The target is an SRPBCC family protein from Vibrionaceae.

Target sequence: MFEIEKIIKINAPKHRVFEALTSCREIPKYFPLKEVVSTWEVGSEVLYKGEVNGSPFTDHGTIETLEKPKFYSYRYWSDNHGTERTPENHLVISYSLSETPFGTELKLVQSNIRSEELYNLMETQVWDLLLGSLKRRFSR

Starting binder: QDEYDFTLEELEKMREKIEPLMEYYKKQAKKSGNKPYNAAARFLQTMEQLLEQLLEQAREEEEEEEEEEEEDDDDDDD

Folding the sequences together gives this model.
Amino acid sequence: MFEIEKIIKINAPKHRVFEALTSCREIPKYFPLKEVVSTWEVGSEVLYKGEVNGSPFTDHGTIETLEKPKFYSYRYWSDNHGTERTPENHLVISYSLSETPFGTELKLVQSNIRSEELYNLMETQVWDLLLGSLKRRFSR
Amino acid sequence: QDEYDFTLEELEKMREKIEPLMEYYKKQAKKSGNKPYNAAARFLQTMEQLLEQLLEQAREEEEEEEEEEEEDDDDDDD
């Protein structure tokens, strides 16, 4: 079982960064998604929907913690993971925000990763690009 | 400089790393029909789309830094 931790500095107030992570309208602006659907309540669903080459996909999340403006976590599963949709097969994502003199420090943690191949892909390629895209939203 | 302030050159290097991985996982998914390879291929395809967007943004930012900034006025040539 593998875990990823990334720390990124964003030049924006903590509440603005938190809104960017927890807004159906904001998330598709920096993540490669078409739509996010959620009521943003603990225990409720958050759907991350996208499309690649005309093929739609949905990542199914359940919100575990939502402590505005400092912490957001969810468990998620997608039908292209090649696993059954069970609690054991959900990945866990969390974002921790803390205030700095120049803005916000965001810590991303992704845990319960079972495949070393997926871990290496997410660790070396995917998260760096996603977090860079997020940061760029506040740099123009 | 912050690790996540990717330059145009760094973004192009990331694309160069992703393209062969995407081809590999697409080939394995087609050969086996195995869902784990489909998931990896999907992630890489979405990352390629995001990379193209980020490359375009980075090019625009370099142009804006070379020109005077007159934000939100697009009646003039960009």
């Amino acid at each position: 079982m593998f875990e990823i931790e990334k720390i990124i500095k964003i030049n924006a107030p903590k509440h603005r960064v938190f809104e960017a992570l927890t807004s159906c309208r904001e998330i598709p602006k920096y993540f490669p998604l078409k739509e996010v659907v959620s009521t943003w309540e603990v225990g409720s669903e958050v759907l991350y929907k996208g499309e690649v080459n005309g093929s739609p996909f949905t990542d199914h999340g359940t919100i575990e913690t939502l402590e505005k403006p400092k912490f957001y976590s969810y468990r998620y599963w997608s039908d292209n993971h090649g696993t059954e949709r069970t609690p054991e097969n959900h990945l866990v994502i969390s974002y921790s925000l803390s205030e700095t003199p120049f803005g916000t420090e965001l810590k991303l943690v992704q845990s319960n990763i079972r495949s070393e191949e997926l871990y290496n892909l997410m660790e070396t390629q995917v998260w760096d690009l996603l977090l860079g895209s997020l940061k760029r939203r506040f740099s123009r | 400089q912050d690790e996540y302030d990717f330059t145009l050159e760094e973004l192009e290097k990331m694309r160069e790393k992703i393209e062969p991985l995407m081809e590999y996982y697409k080939k394995q998914a087609k050969k086996s029909g195995n869902k784990p390879y489909n998931a990896a291929a999907r992630f890489l395809q979405t990352m390629e789309q995001l990379l193209e967007q980020l490359l375009e943004q980075a090019r625009e930012e370099e142009e804006e830094e070379e020109e005077e900034e007159e934000e939100d006025d697009d009646d003039d040539d960009d």

All the structures and binding outcomes here are computed predictions, not measurements.

Is R42L an upgrade over the starting binder, our reference?

Result: No, it is predicted to be a sideways move. Arg42, in the binder's second helix, lies against the target's Phe57 and forms a salt bridge with Asp59. Leucine gives up both and only grazes the target's Val52 and Asn80. The salt bridge appears dispensable here, though the contacts don't show what makes up for it. Arg42 stays.

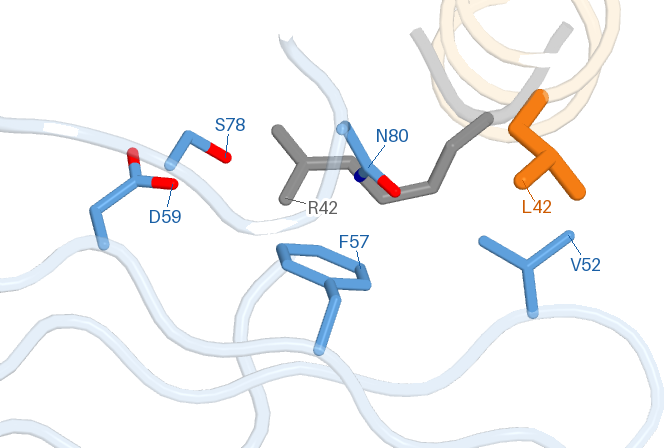
R42L near the target's Val52, Phe57 and Asp59, with the old side chain in gray, the new one in orange and target residues in blue. These views use one predicted model apiece and draw its polar contacts as dashes; only those that persist from model to model count as bonds in the text.

Does M14I+F43I+Q49A+L51A improve affinity for the target?

Result: No, predicted affinity drops. In the first helix, Ile14 keeps methionine's contact with the target's Leu129. In the second, Ile43 trades the target's Leu118 and Met122 for Leu121, Ala49 loses glutamine's faint contacts, and Ala51 hardly reaches Leu129, which leucine covered. Thinner hydrophobic packing may be the cause, but no single replacement can be blamed.

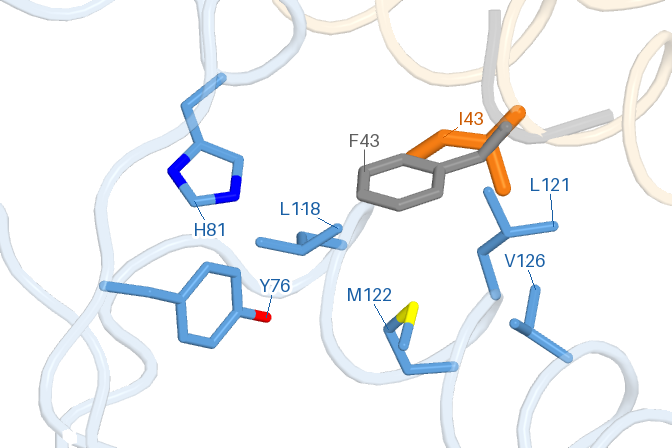
F43I among the target's Leu118, Leu121 and Met122.

Would L54S hurt the binder's grip?

Result: Yes, predicted binding is far weaker. Leu54, in the second helix, rests against the target's Leu129 and Ser133. With serine there, the binder has no reliable placement. A small polar side chain probably cannot cover this part of the target helix as leucine does.

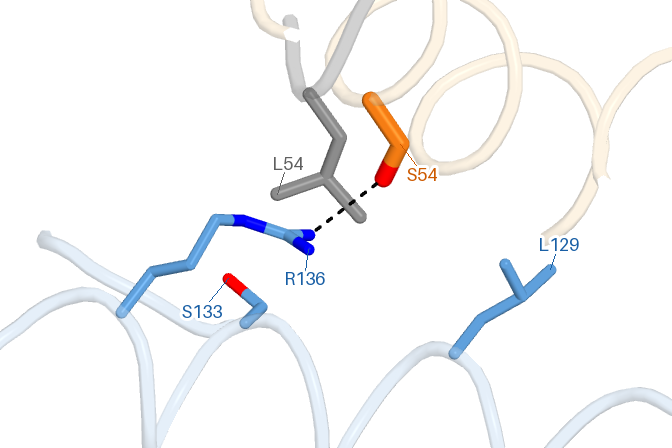
L54S beside the target's Leu129, Ser133 and Arg136.

Is Y4P+Y25P+E61Q+E71D a step up from the reference?

Result: No, it is a predicted step down, and how the variant sits is uncertain. Tyr4, in the binder's opening loop, nestles against the target's Ile8, Leu131 and Gly132 and hydrogen-bonds to Asp128. The binder's Tyr25 hydrogen-bonds to the target's Glu117, and its Glu61 pairs with Arg136, while Glu71 has no lasting partner. The variant removes both tyrosine rings and the charge at 61, and puts a proline in the first helix. Any of these could matter.

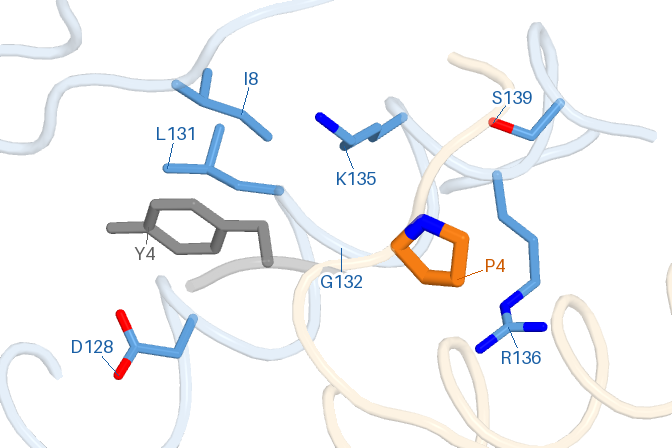
Y4P near the target's Ile8, Asp128 and Leu131, with the variant laid onto the reference's pose.

Can L11I raise the binder's affinity?

Result: No, computed affinity falls. Leu11, in the first helix, only brushes the target's Leu129 and Arg136, and isoleucine loses even that. Elsewhere the binder's Leu54 slips off Leu129 and Gln57 off Arg136, although Glu61 gains a salt bridge with the target's Arg140. Isoleucine branches close to the backbone, which may disturb how the binder's helices sit together.

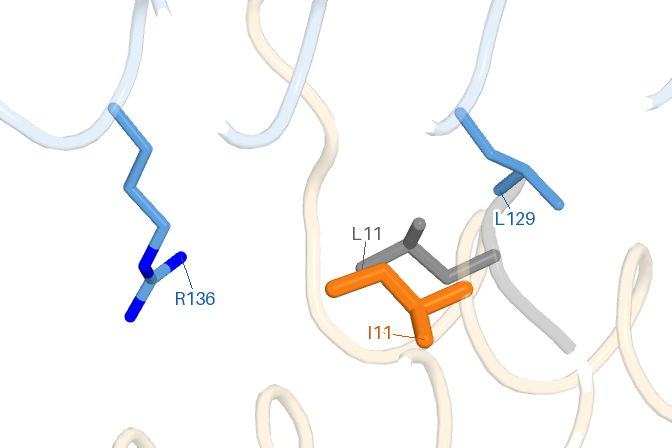
L11I near the target's Leu129 and Arg136.

Would L21V+Y24L+R42E+L44R loosen the binder's hold?

Result: Yes, the modelled hold is much weaker, with no dependable binding position. Leu21 and Tyr24, in the first helix, lightly touch the target's Leu121 and Glu117, respectively. In the second helix, R42E puts a negative charge where arginine paired with the target's Asp59, and L44R puts a positive one where leucine met the hydrophobic Leu121. Both look unfavorable, but their shares cannot be separated.

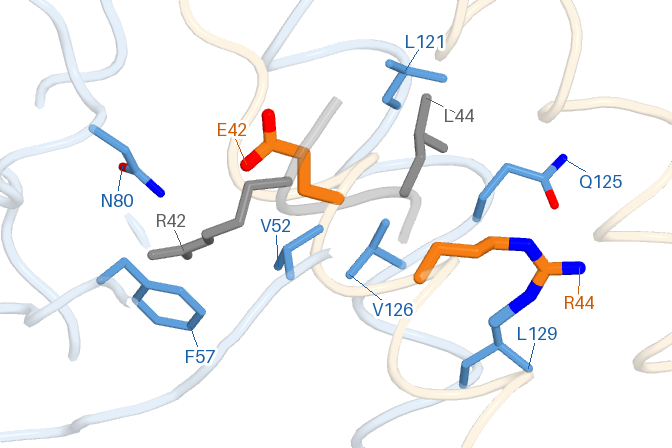
R42E and L44R with the target's Phe57, Leu121 and Gln125.

Is A39E an upgrade over the reference?

Result: Yes, it is a predicted upgrade. Ala39, early in the second helix, makes just a backbone hydrogen bond with the target's Asn80. Glutamate keeps it, adds hydrogen bonds to the target's Tyr76 and His81, and lies against Leu118. The longer side chain seems to reach polar partners that alanine cannot. Nearby, the binder's Asn38 and Ala40 pick up the target's Glu117. This variant becomes the reference.

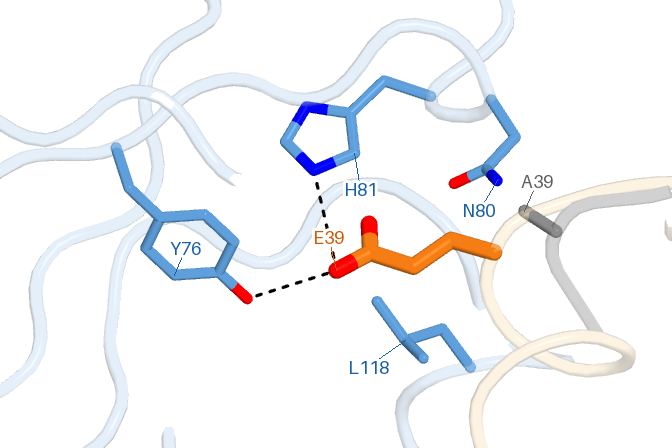
A39E among the target's Tyr76, Asn80, His81 and Leu118.

Does D2E+K17D+L44P+L50K improve affinity?

Result: No, affinity is expected to drop, and the binder adopts a different pose. In its opening loop, Glu2 lacks aspartate's salt bridge with the target's Lys135, while Asp17 in the first helix finds one with Arg136. Pro44 meets the target's Val126 instead of Leu121, and Lys50 only skims Pro32, where leucine filled a largely hydrophobic patch. A mid-helix proline and a charge facing that patch are both plausible causes.

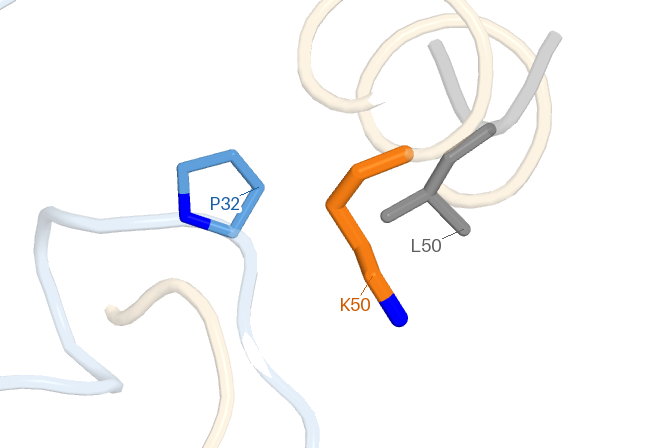
L50K beside the target's Pro32, with the reference binder laid onto the variant's pose.

Would Q53M cost the binder any grip?

Result: Yes, binding is predicted to weaken. Gln53, in the second helix, has no regular partner on the target, and methionine merely grazes the target's Lys29. Farther off, the binder's residues 35 to 40 swap several contacts for others. These changes offer no clear explanation for the loss.

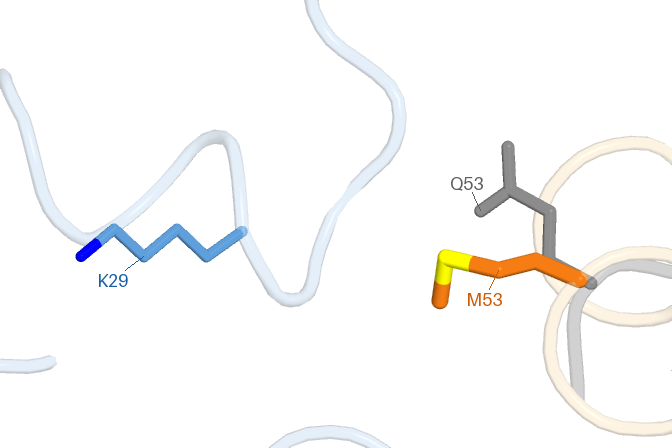
Q53M near the target's Lys29.

Is M47F an improvement on the reference?

Result: No, it is a large predicted downgrade. Met47, in the second helix, fits against the target's Gln125, Val126 and Leu129. With phenylalanine, no trustworthy complex emerges. Both residues are hydrophobic, so shape is the likely problem: methionine can bend into a space that may not admit a rigid ring.

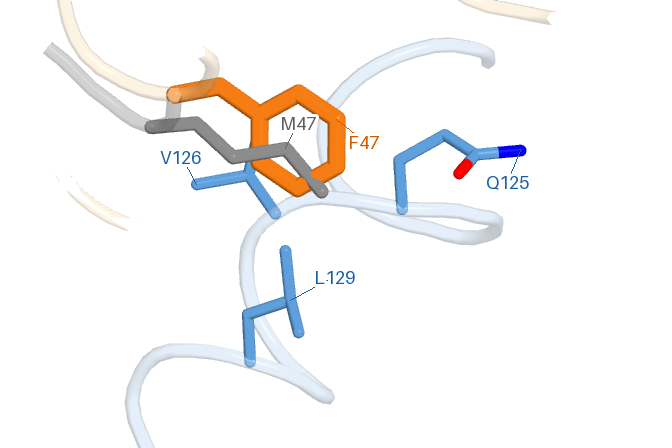
M47F against the target's Gln125, Val126 and Leu129.

Does F43I by itself increase affinity?

Result: Yes, predicted affinity improves. Phe43 sits against the target's Leu118, Met122 and Val126, and isoleucine keeps the latter two while exchanging Leu118 for Leu121. The binder's Leu21 also gains the target's Gln125, and Met47 regains Pro32, so the smaller side chain may let the helices settle better.

This replacement was part of an earlier losing variant, with other replacements and without Glu39, which shows how little a group's outcome says about each member. F43I joins A39E in the reference.

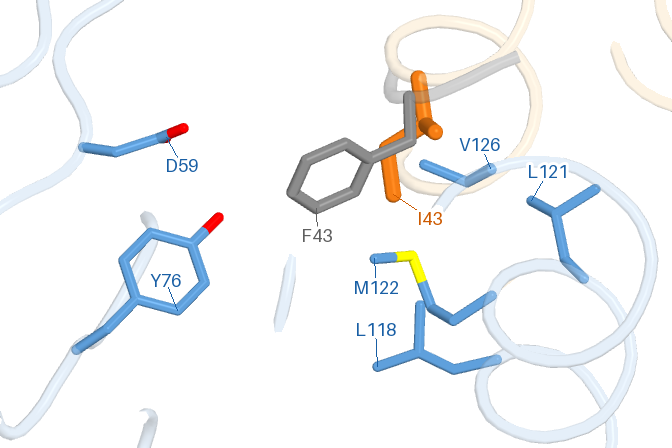
F43I among the target's Leu118, Leu121, Met122 and Val126.

Would R42Y weaken the binder's grip?

Result: Yes, the modelled grip weakens. Tyrosine forfeits arginine's contact with the target's Phe57 and its salt bridge with Asp59, making only glancing contact with Val52, Ser55 and Asn80. Leucine lost the same partners at no apparent cost in the starting binder, so the ring's bulk or the changed background may also matter.

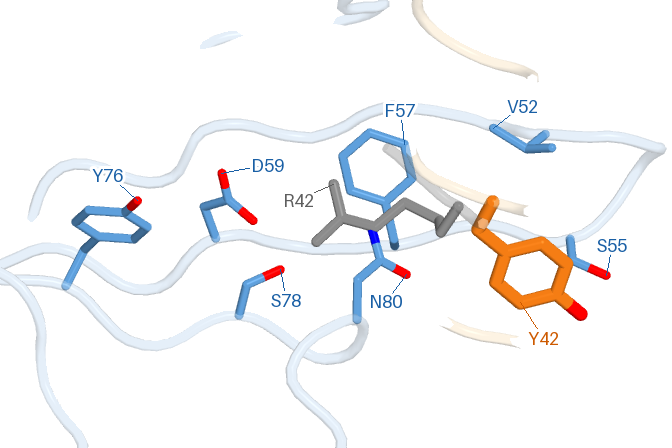
R42Y near the target's Val52, Ser55, Phe57 and Asp59.

Is L11Y an upgrade?

Result: No, the prediction is about level. Tyrosine makes firmer contact with the target's Leu129 than leucine does. The binder's Gln57 gains a hydrogen bond to the target's Arg136, while Phe6 loses its backbone bond to that residue, so the changes may cancel. Given the isoleucine result, position 11 seems to tolerate bulk better than branching near the backbone. Leu11 stays.

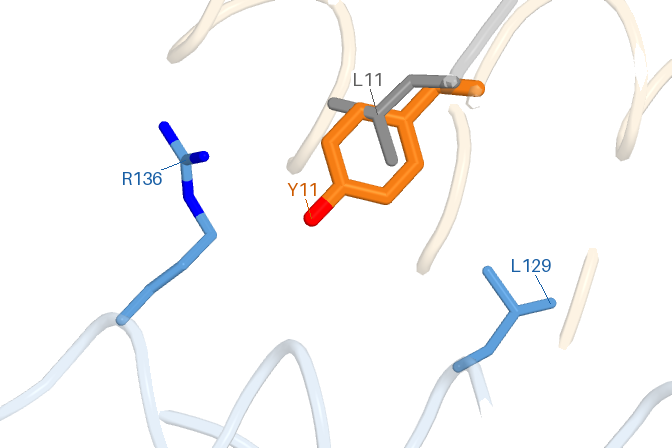
L11Y near the target's Leu129 and Arg136.

Does R42E alone improve affinity?

Result: No, computed affinity declines. Glutamate loses the target's Phe57 and Asp59 and retains only a slight touch on Val52. It brings a negative charge near Asp59, so repulsion is a reasonable inference. Of the replacements tried here, only the neutral, compact leucine keeps pace with arginine.

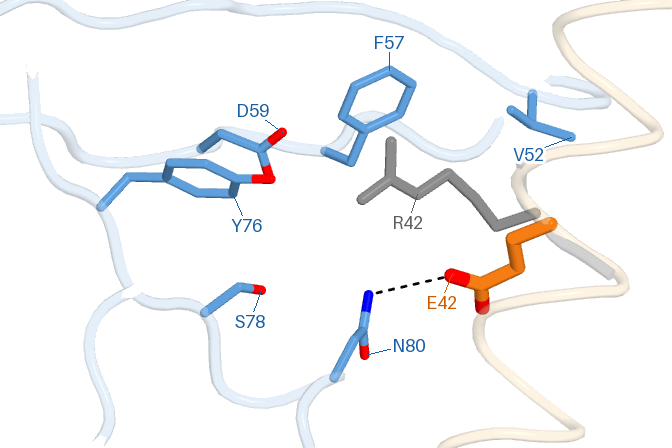
R42E near the target's Val52, Phe57 and Asp59.

Would I18L+K35A+P36L+N38Q hurt the binder's hold?

Result: No, predicted binding improves. The clearest change is at the start of the second helix, where Pro36 scarcely reaches the target's Asn80 but Leu36 settles against Glu117 and Leu118. Leu18, Ala35 and Gln38 touch the target lightly or not at all, while the binder's Tyr25 gains packing against the target's Glu117 and Leu121.

Better coverage of that target helix is a plausible reason, though no variant isolates P36L. All four replacements enter the reference.

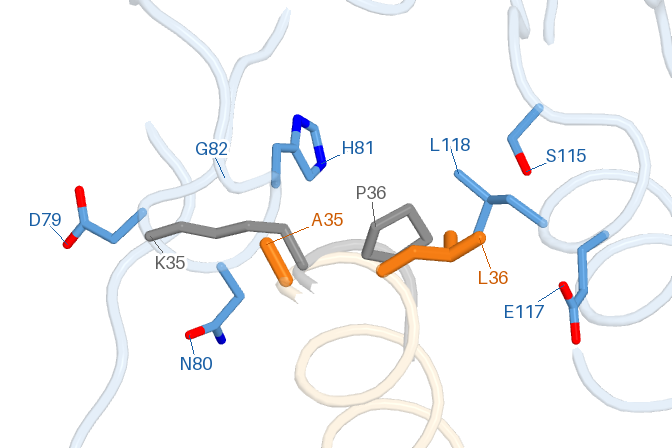
K35A and P36L near the target's Asn80, Glu117 and Leu118.

Is L50K by itself an upgrade over the reference?

Result: No, it is predicted to be a steep downgrade. Leu50, in the second helix, spans the target's Pro32, Leu129, Leu130 and Ser133. Lysine keeps Pro32 and meets Tyr30 but leaves the rest. Its charged tip probably avoids the hydrophobic surface that leucine covers, consistent with its sparse contact in the earlier combination.

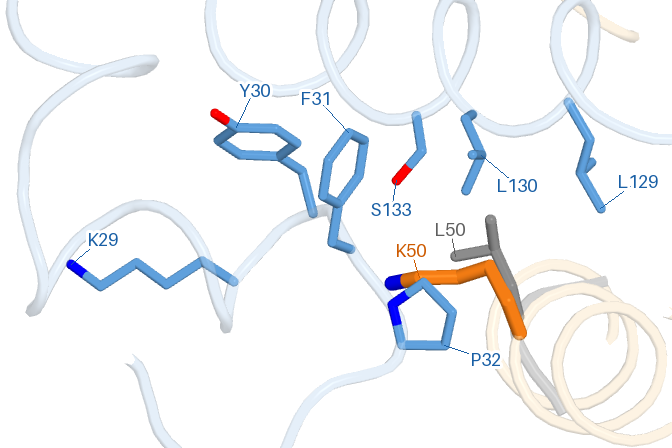
L50K among the target's Tyr30, Pro32, Leu129, Leu130 and Ser133.

Does D5K+L18D+Q45Y+E61L improve affinity?

Result: No, predicted affinity falls sharply, and the binder's position is unresolved. D5K reverses the charge that pairs with the target's Lys135, and E61L removes the one that pairs with Arg136 and Arg140. L18D adds a charge in the first helix near the target's Gln125, and Q45Y puts a ring where glutamine meets Val52. Lost charge pairing may contribute, but the effects are entangled.

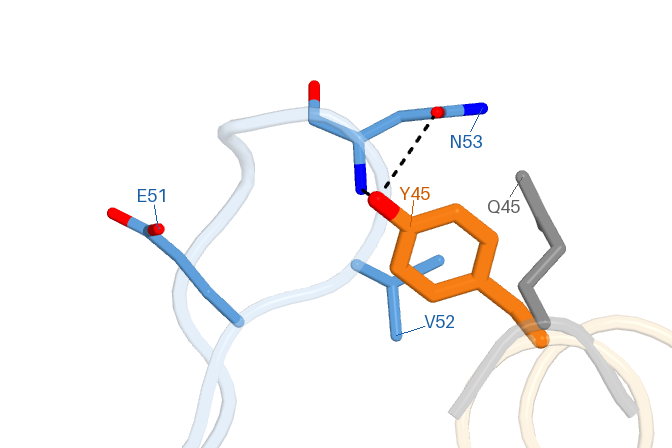
Q45Y beside the target's Glu51, Val52 and Asn53.

Would L54I hurt the binder's grip?

Result: Yes, binding is expected to weaken. Leu54 now rests on the target's Ser133, and isoleucine adds Leu129 and Arg136. However, the binder's Gln57 loses its hydrogen bond to Arg136, and Tyr25 leaves the target's Leu121. More contact at one position need not mean a better overall fit. Together with the serine result, this suggests that both leucine's size and its shape matter.

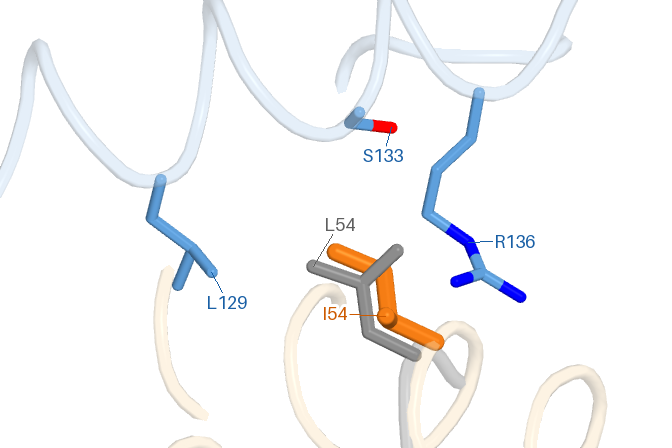
L54I beside the target's Leu129, Ser133 and Arg136.

The best design carries I18L+K35A+P36L+N38Q+A39E+F43I. It is predicted to bind far better than the starting binder, with a confidently modelled interface.

Final binder: QDEYDFTLEELEKMREKLEPLMEYYKKQAKKSGNALYQEAARILQTMEQLLEQLLEQAREEEEEEEEEEEEDDDDDDD

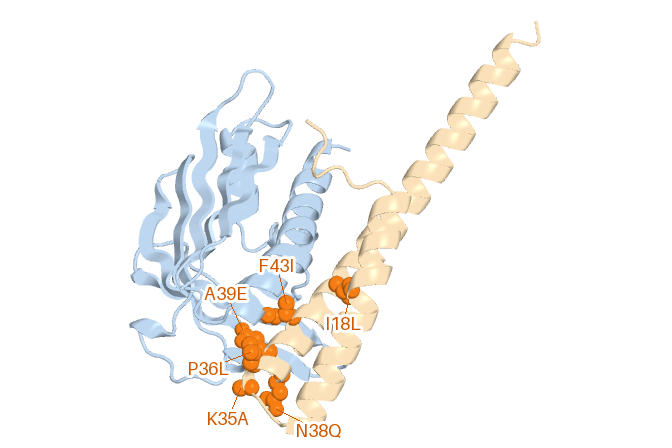
The final complex, with the target in pale blue, the binder in pale orange and side chains that differ from the start as orange spheres.

The predictions favor a binder that lays well-fitted hydrophobic side chains along the target's Leu118 to Ser133 and the adjoining Pro32. On the binder, that means isoleucine rather than phenylalanine at 43, flexible methionine at 47, and leucine at 50 and 54. The binder's Met14, Leu21, Tyr25, Leu36, Leu44 and Leu51 extend this surface, and Thr46 covers the target's Pro32, Val52 and Phe57, though none of these was tested alone.

Around that core, the predictions favor matched polar partners. The binder's Glu39, which hydrogen-bonds to the target's His81, has the most direct support. Its Arg42 pairs with the target's Asp59, although leucine did about as well in the starting binder. The final model also sets the binder's Tyr4 against the target's Asp128, and its acidic Asp5, Glu61 and Glu64 against the basic Lys135, Arg136 and Arg140.

The predictions disfavor a ring at binder position 47, lysine at 50, serine at 54, isoleucine at 11 or 54, methionine at 53, and glutamate or tyrosine at 42. Within the core, they favor matching the shape of each space, since being hydrophobic is not enough.